# Substitutions in a nanobody against a response regulatory domain

The target is a response regulatory domain-containing protein from unclassified Gemmatimonadota.

Target sequence: MGKRVLLVTADLLFRSKLAAVVAAAGGEVTRDEATCDLAVLELPGPAADRVGELVRRRVPVLAFGSHVRPEALRAAREAGATAVPNSQVETRLRELLNG

Starting nanobody, numbered sequentially along the chain: QVQLVETGGGLVQAGGSLRLSCATSGFTFKPALMGWYRQAPGKERELVASITLFGSTLYADSVKGRFTISRDNAKNTISLEMNSLKPDDTAVYYCNIRLLRGEGRDNWGQGTQVTVSS

The predicted pose of the binder on its target:
Amino acid sequence: MGKRVLLVTADLLFRSKLAAVVAAAGGEVTRDEATCDLAVLELPGPAADRVGELVRRRVPVLAFGSHVRPEALRAAREAGATAVPNSQVETRLRELLNG
Amino acid sequence: QVQLVETGGGLVQAGGSLRLSCATSGFTFKPALMGWYRQAPGKERELVASITLFGSTLYADSVKGRFTISRDNAKNTISLEMNSLKPDDTAVYYCNIRLLRGEGRDNWGQGTQVTVSS
Repeated sequence: MGKRVLLVTADLLFRSKLAAVVAAAGGEVTRDEATCDLAVLELPGPAADRVGELVRRRVPVLAFGSHVRPEALRAAREAGATAVPNSQVETRLRELLNG
Repeated sequence: QVQLVETGGGLVQAGGSLRLSCATSGFTFKPALMGWYRQAPGKERELVASITLFGSTLYADSVKGRFTISRDNAKNTISLEMNSLKPDDTAVYYCNIRLLRGEGRDNWGQGTQVTVSS
């Protein structure tokens, strides 16, 4: 089973950890928004504007960011994403990929 | 095999309420997304409401404040509470699930008719 996961984060530690979760679940990380099955997006950041389009295409979106700046998380939830603090993103990604 | 069975459709007068339900089964892993779509004659199927595995919801602008989606992951059901119904809500309503693991990414029910008379 191959899952193509769009992963957008500028943080090298998050990129490494989340990519490992994807690989362990048999998926692959992609940069191709058009063909991804799931998107994992750091907030704030350039991908924040893409949440609405991804949701419209029925792509599940997991957004993550700092708990001390809740407005970005709130906006992503209003756009239809699951949005969690940084500390929860790895756990939530495992839950999404493993059900 | 994945099965989706919608119930709760029917005929109702404008201003009335209906509750749709969808029983889902046949998957190993909980769906990443579940939702309700509708299609009126001569129109394209459109999103009404969706809900993620973790409870985040999205609604079409035309139904915000009137419709409420919910999911019960233990029973594998989703529901759509429809209030203040309008003739423009008349359509066949389809239940949908999207799986990230396993076979069959998108799965659709056969639909249930909702008719709102003026």

All structures and outcomes here are computed predictions, untested by experiment.

## Trial 1

Problem: Would the p.Lys30Arg variant be preferred over the starting design for engaging the target?

Solution: No; neither is predicted to bind better. In CDR1, Lys30 only grazes target Gly99, the last residue of the chain. Arginine keeps the positive charge, rests against Gly99 and hydrogen-bonds to its backbone, but this brings no evident benefit here. The starting design stays.

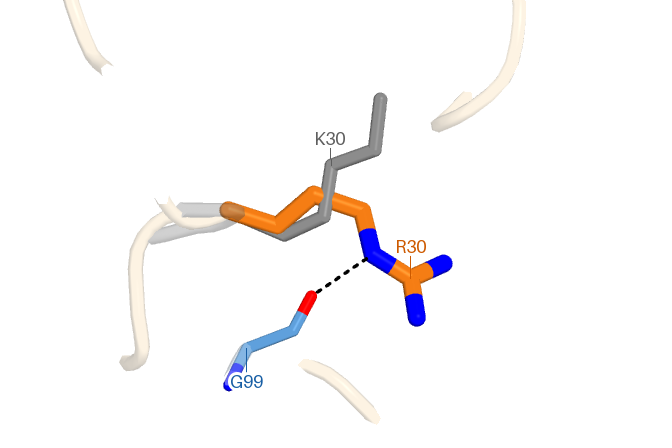
Position 30 in p.Lys30Arg beside target Gly99, with the old side chain gray, the new one orange and target residues blue. These views use one predicted model apiece and draw its polar contacts as dashes; the text follows the consensus of the predictions, so the two can differ.

## Trial 2

Problem: A colleague thinks p.Ser56Lys binds more poorly than the best design so far. Do the predictions agree?

Solution: Yes, predicted binding is far weaker. Ser56 in CDR2 hydrogen-bonds to the backbone of target Ala81, whereas the lysine variant cannot be placed reliably on the target. A long, charged side chain probably fits badly so close to the target's main chain. Serine stays.

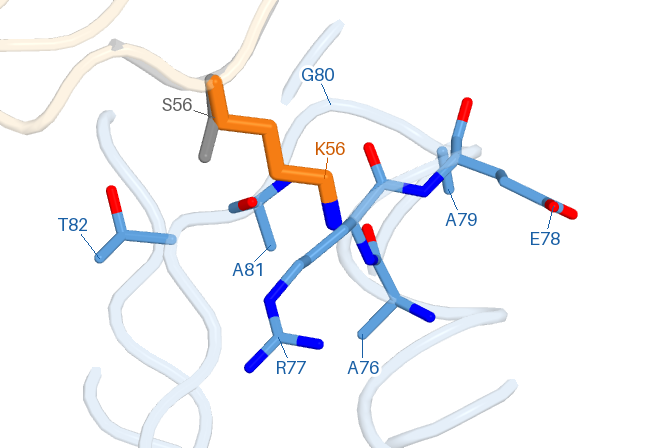
The p.Ser56Lys variant laid onto the earlier pose, beside target Ala76 to Thr82.

## Trial 3

Problem: How is predicted binding affected by p.Leu33Val?

Solution: Very negatively. Leu33 in CDR1 lies against Arg58 and Pro60 in a target loop, and with valine no convincing complex emerges. Valine is also hydrophobic, but it is shorter and branches nearer the backbone, so leucine's reach and shape seem to matter. Leucine stays.

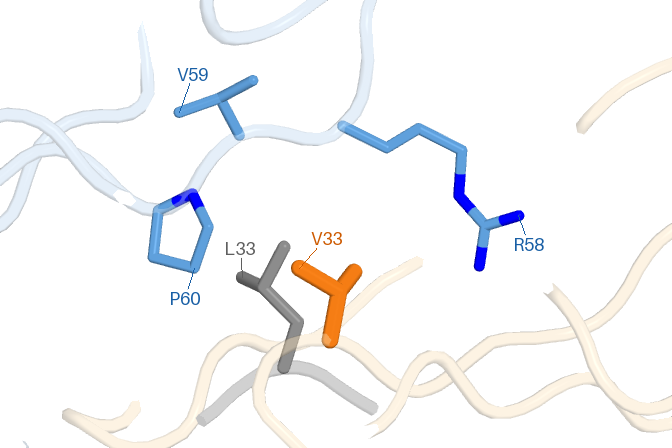
The p.Leu33Val substitution near target Arg58, Val59 and Pro60.

## Trial 4

Problem: Could you say whether p.Asn96Asp is a favourable change for binding the target?

Solution: Yes, it is predicted to be highly favourable. Asn96 in CDR3 hardly meets target Arg58. Aspartate is nearly the same size but negatively charged, and forms a salt bridge with that arginine, the likely source of the gain.

Other contacts shift too. Binder Leu47, Leu58 and Arg101 gain packing against target Arg56, Ala79 and Asn98, respectively. Binder Phe29 eases away from target Asn98, binder Leu100 leaves target Lys3, and binder Arg98 loses its hydrogen bond to the backbone of target Arg58. The variant becomes the best design so far.

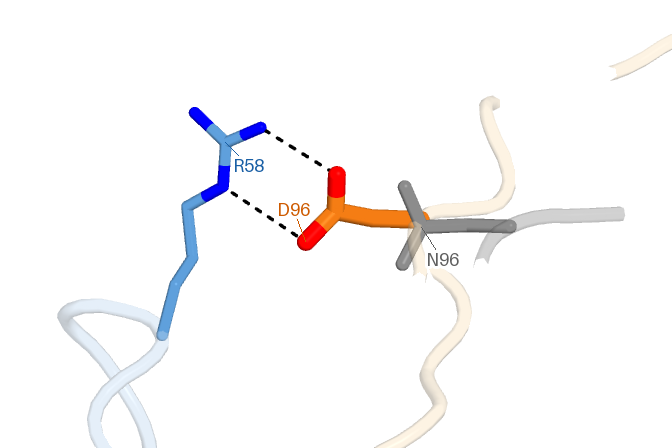
The p.Asn96Asp substitution beside target Arg58.

## Trial 5

Problem: Would p.Lys30Tyr/p.Asp106Asn be preferred over the best design so far?

Solution: No, the best design so far is predicted to bind much better. Binder Lys30 now rests on target Gly99, and tyrosine makes a backbone-to-backbone hydrogen bond there. CDR3 position 106 only skims target Arg58 as either residue, while binder Phe54 loses its packing on target Leu96. Each substitution removes a charge that might be useful, but their effects cannot be separated. Neither is kept.

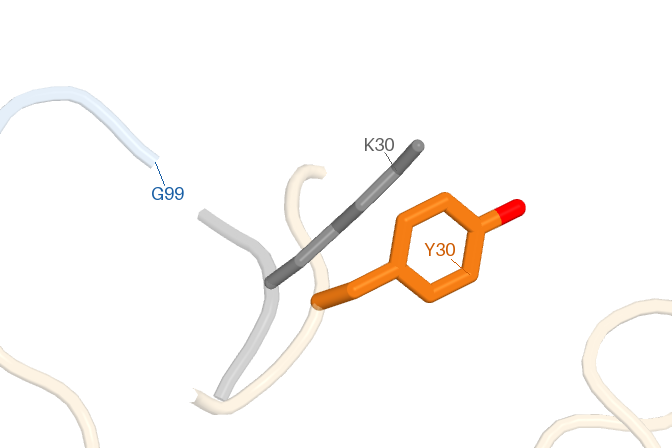
The p.Lys30Tyr substitution beside target Gly99.

## Trial 6

Problem: Is my colleague right that p.Leu58Lys binds more poorly than the best design so far?

Solution: Yes, and the predicted loss is large. Binder Leu58 in CDR2 nestles against target Val55, Ala79 and Gly80. With lysine, the binding arrangement becomes uncertain. This largely nonpolar patch presumably cannot compensate a charged group for the water it sheds. Leucine stays.

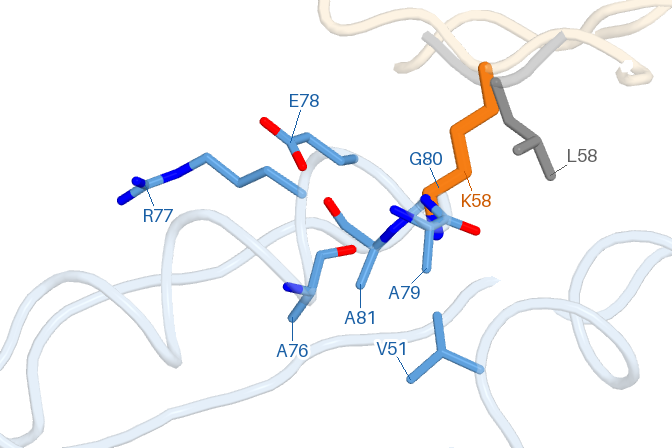
The p.Leu58Lys variant laid onto the earlier pose, near target Val51 and Ala76 to Ala81.

## Trial 7

Problem: What does p.Thr57Val/p.Arg98Asp do to predicted binding?

Solution: It weakens it greatly. Thr57 in CDR2 lightly brushes target Arg77 and Glu78. Arg98 in CDR3 lies against target Arg58 and Pro60, despite the like charge of the two arginines. The variant has no dependable modelled position on the target. Aspartate might relieve repulsion, but it gives up a long packing surface, and valine removes a hydroxyl. Either could be responsible, and neither is kept.

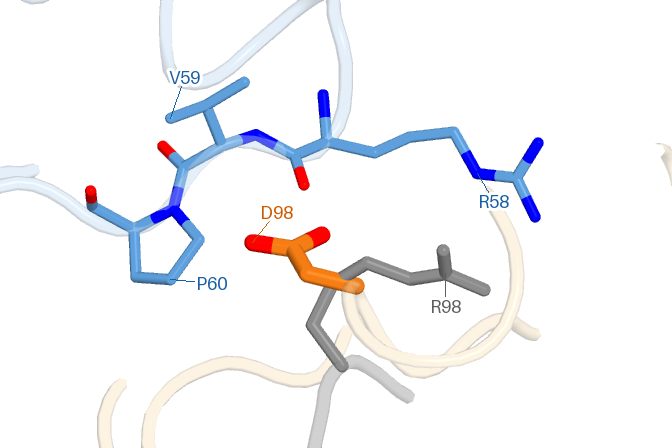
The p.Arg98Asp substitution, with the variant laid onto the earlier pose near target Arg58, Val59 and Pro60.

## Trial 8

Problem: Could you tell me whether p.Arg101Tyr/p.Arg105Lys is favourable for binding?

Solution: No, it is predicted to be unfavourable. In CDR3, Arg101 leans on target Asn98, and tyrosine covers both Asn98 and Gly99. Binder position 105 has no lasting target contact before or after. Binder Leu100, however, loses its packing on target Pro60. The pair may disturb how CDR3 sits, though neither substitution can be singled out. Both arginines stay.

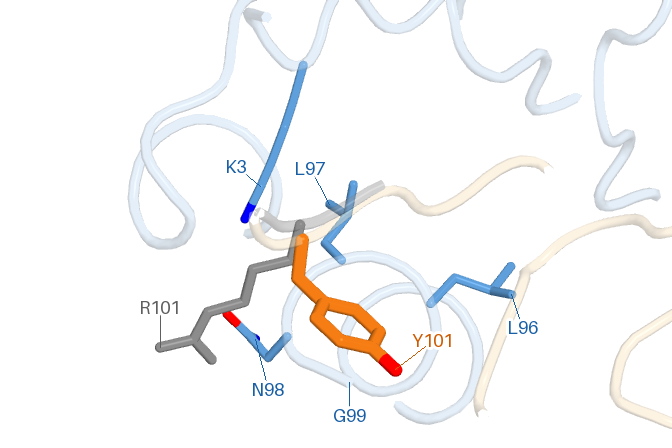
The p.Arg101Tyr substitution near target Lys3 and Leu96 to Gly99.

## Trial 9

Problem: Would p.Leu100Ile engage the target better than the best design so far?

Solution: No, the leucine version is predicted to bind better. Leu100 in CDR3 fits among target Asp37, Leu38, Pro60, Leu96 and Leu97. Isoleucine keeps target Leu38 and Leu96 but trades the rest for Lys3, which binder Arg101 also now touches. The isomers are equal in size, so the branch position probably decides how well this mostly hydrophobic hollow is filled. Leucine stays.

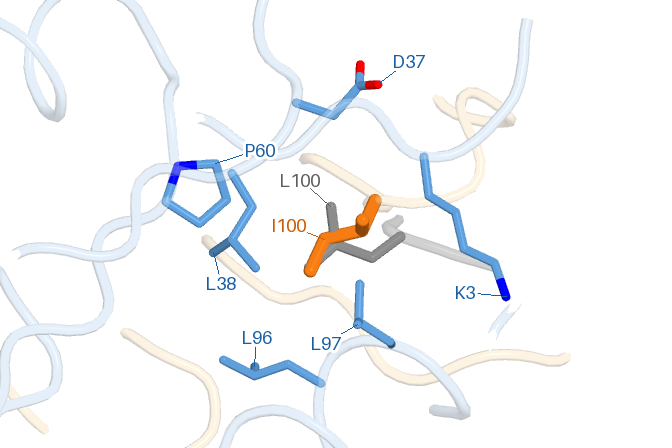
The p.Leu100Ile substitution among target Lys3, Asp37, Leu38, Pro60, Leu96 and Leu97.

## Trial 10

Problem: My colleague expects p.Ser56Gly to bind more poorly than the best design so far. Is that borne out?

Solution: Yes, predicted binding is weaker. Glycine lacks the hydroxyl that binder Ser56 offers to the backbone of target Ala81, and it makes no persistent contact. With the rest of CDR2 unchanged, nothing appears to replace that hydrogen bond. Serine stays.

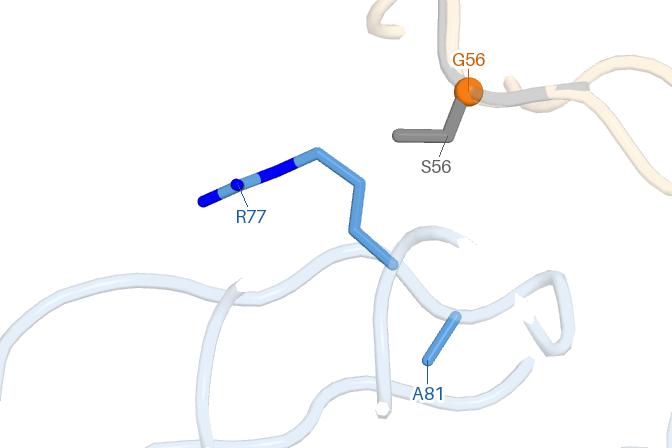
The p.Ser56Gly substitution near target Arg77 and Ala81.

## Trial 11

Problem: How does p.Phe29Ile affect predicted binding?

Solution: Negatively. Phe29 in CDR1 sits just within reach of target Asn98 and Gly99. Isoleucine packs against Gly99, and binder Arg98 regains its hydrogen bond to the backbone of target Arg58. These contacts do not explain the decline; the aromatic ring may help support CDR1 itself. Phenylalanine stays.

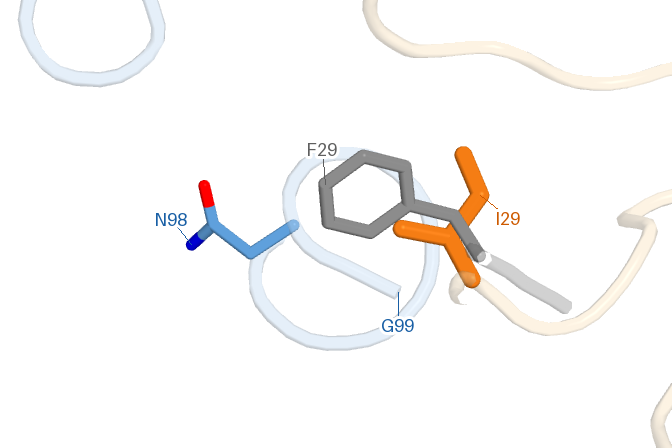
The p.Phe29Ile substitution beside target Asn98 and Gly99.

## Trial 12

Problem: Could you say whether p.Ser56Ala is a favourable change?

Solution: No, the prediction is unfavourable. Alanine at binder position 56 only grazes target Arg77, Gly80, Ala81 and Thr82, and cannot make serine's hydrogen bond to Ala81. Binder Arg98 again bonds to the backbone of target Arg58, without offsetting the loss. Together with the glycine result, this suggests that the hydroxyl is useful in the present loop. Serine stays.

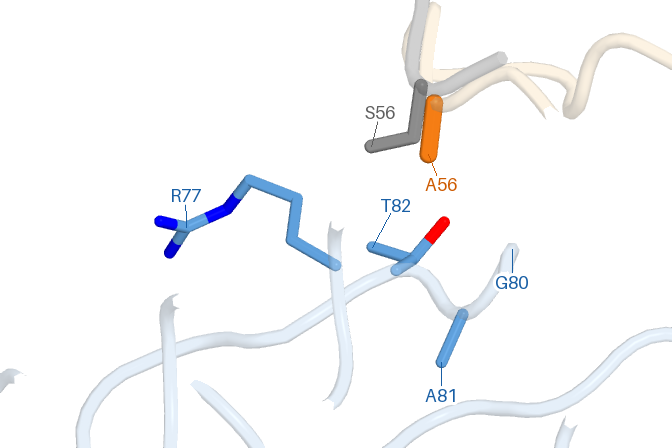
The p.Ser56Ala substitution near target Arg77, Gly80, Ala81 and Thr82.

## Trial 13

Problem: Would p.Thr52Ala/p.Ser56Gly be preferred over the best design so far?

Solution: Yes, it is predicted to bind better. CDR2 position 52 lightly touches target Gly80, Ala81 and Thr82 as either residue, and glycine again gives up serine's hydrogen bond. But binder Thr57 now forms backbone-to-backbone hydrogen bonds with target Arg77 and Gly80, and binder Leu58 gains packing on target Arg56.

Trimming both side chains probably lets the main chains come closer. Since p.Ser56Gly alone is detrimental, Ala52 makes the difference alongside glycine, though its effect alone is unknown. Both substitutions are carried forward.

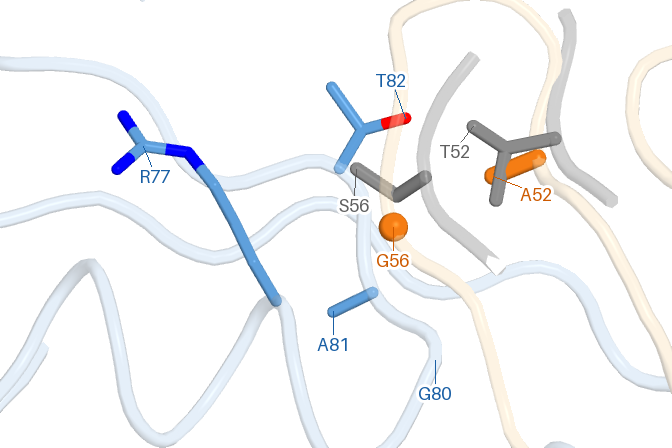
The p.Thr52Ala/p.Ser56Gly substitutions near target Arg77, Gly80, Ala81 and Thr82.

## Trial 14

Problem: A colleague believes p.Lys30Arg binds more poorly than the best design so far. Do you agree?

Solution: No, it is predicted to bind more strongly. Binder Lys30 makes only glancing contact with target Gly99. Arginine packs against it and hydrogen-bonds to its backbone through both side chain and main chain. Binder Leu100 gains contact with target Leu97, while binder Arg98 loses a hydrogen bond to the backbone of target Arg58.

The same substitution is neutral in Trial 1, so the intervening changes may position CDR1 to make better use of arginine. It is carried forward.

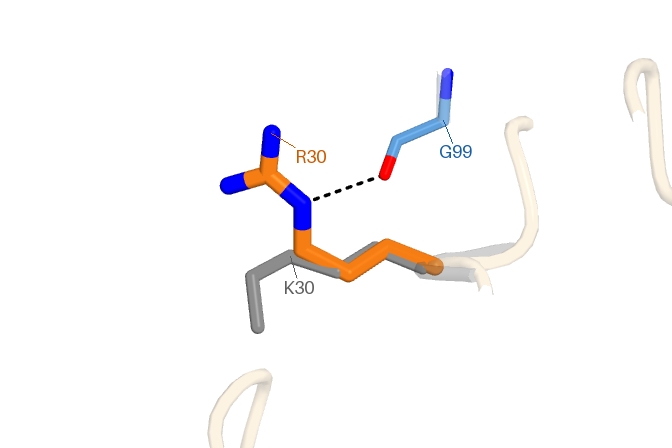
The p.Lys30Arg substitution beside target Gly99.

## Trial 15

Problem: How does predicted binding respond to p.Leu33Pro?

Solution: It falls sharply. Binder Leu33 still lies against target Arg58 and Pro60, and the proline variant finds no credible placement. Proline restricts the backbone and removes its amide hydrogen. Like valine, it also lacks leucine's reach, which may explain both results. Leucine stays.

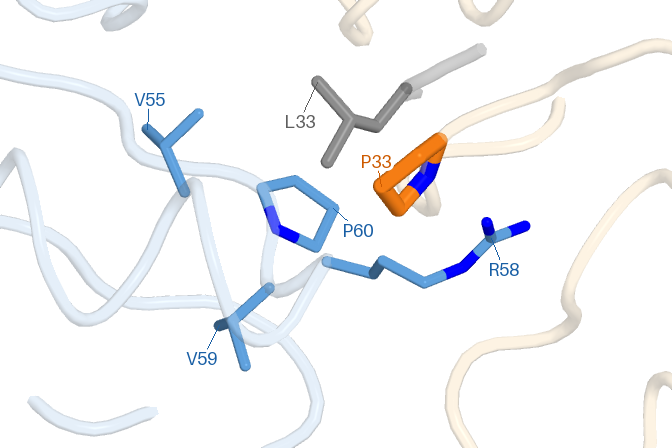
The p.Leu33Pro substitution near target Val55, Arg58, Val59 and Pro60.

## Trial 16

Problem: Could you tell me whether p.Asp96Glu favours binding?

Solution: No, it is predicted to be very unfavourable. Glutamate at binder position 96 keeps the salt bridge to target Arg58 and also packs against it. However, binder Arg98 stops packing on that arginine and pairs with target Asp37, and binder Leu100 loses target Leu97. The extra methylene seems to displace neighbouring CDR3 residues, so length matters along with charge. Aspartate stays.

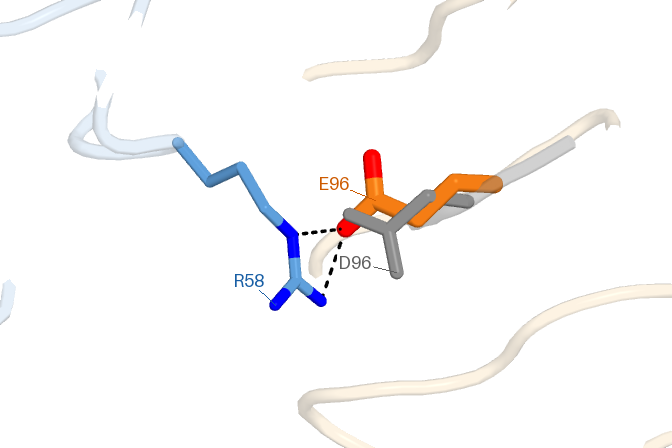
The p.Asp96Glu substitution beside target Arg58.

## Trial 17

Problem: Would p.Arg30Leu be preferred over the best design so far for engaging the target?

Solution: No, the arginine version is predicted to bind far better. Leucine at binder position 30 keeps neither the hydrogen bonds nor the packing with target Gly99, and binder Leu100 again loses target Leu97. A shorter, nonpolar side chain seems poorly suited to the polar end of the target chain. Arginine stays.

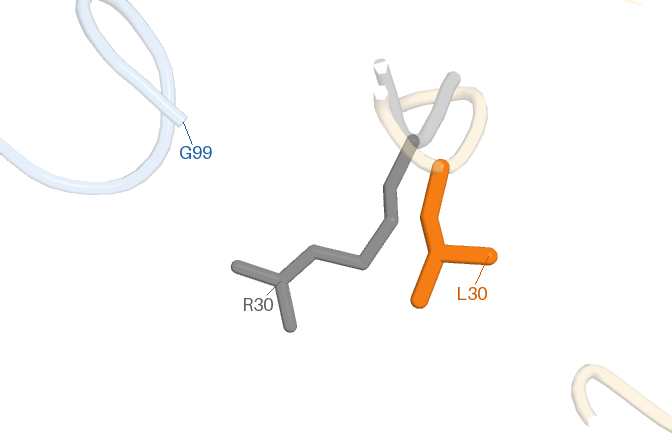
The p.Arg30Leu substitution beside target Gly99.

## Trial 18

Problem: Is it true, as my colleague thinks, that p.Gly55Asp binds more poorly than the best design so far?

Solution: No, predicted binding is comparable. Gly55 in CDR2 scarcely touches target Ala81 and Thr82. Aspartate packs against target Arg77 and Thr82, forms a salt bridge with Arg77, and adds hydrogen bonds involving its own backbone with Thr82 and the target backbone at Ala83. The contacts do not explain the tie; desolvating the charge or losing glycine's flexibility may cancel the gain. Glycine stays.

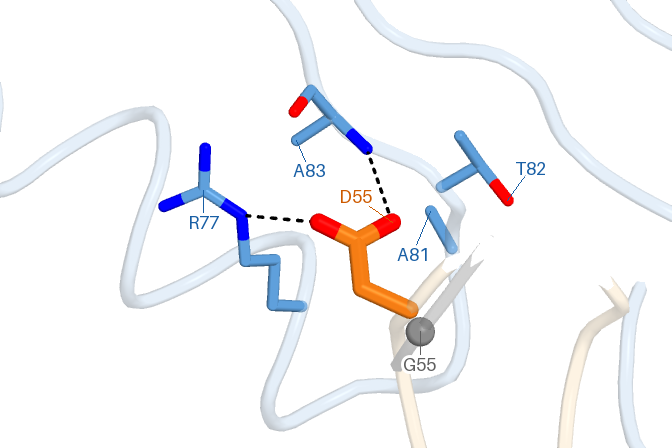
The p.Gly55Asp substitution near target Arg77, Ala81, Thr82 and Ala83.

## The final design and what the target favours

The best design overall carries p.Lys30Arg/p.Thr52Ala/p.Ser56Gly/p.Asn96Asp. Its interface is modelled with confidence, and it is predicted to bind far better than the starting nanobody.

Final sequence: QVQLVETGGGLVQAGGSLRLSCATSGFTFRPALMGWYRQAPGKERELVASIALFGGTLYADSVKGRFTISRDNAKNTISLEMNSLKPDDTAVYYCDIRLLRGEGRDNWGQGTQVTVSS

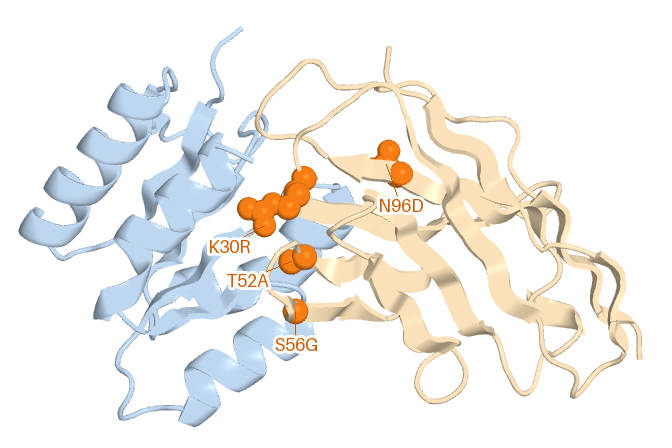
The final complex, with the target pale blue, the binder pale orange and side chains that differ from the start as orange spheres.

The predictions favour a short acidic side chain, binder Asp96, opposite target Arg58, with binder Leu33, Tyr37, Arg98 and Trp108 packed around that arginine. They favour leucine at binder position 33 against target Pro60, at 58 against the target's Val55 and Ala79 patch, and at 100 among target Leu38, Pro60, Leu96 and Leu97. Binder Leu53 and Phe54 also cover target Leu96, though neither is varied here.

In CDR2, the preference is for Ala52 and Gly56 together, with binder Thr57 bonding to the target backbone. In CDR1, it is for Phe29 and for Arg30, a long hydrogen-bond donor facing target Gly99.

The predictions argue against shortening binder Leu33, changing the branching of Leu100, lengthening Asp96, placing lysine at 56 or 58, putting leucine at 30, or removing the Ser56 hydroxyl while Thr52 remains. Added contacts alone do not ensure better predicted binding; each side chain has to suit its neighbours as well as the target.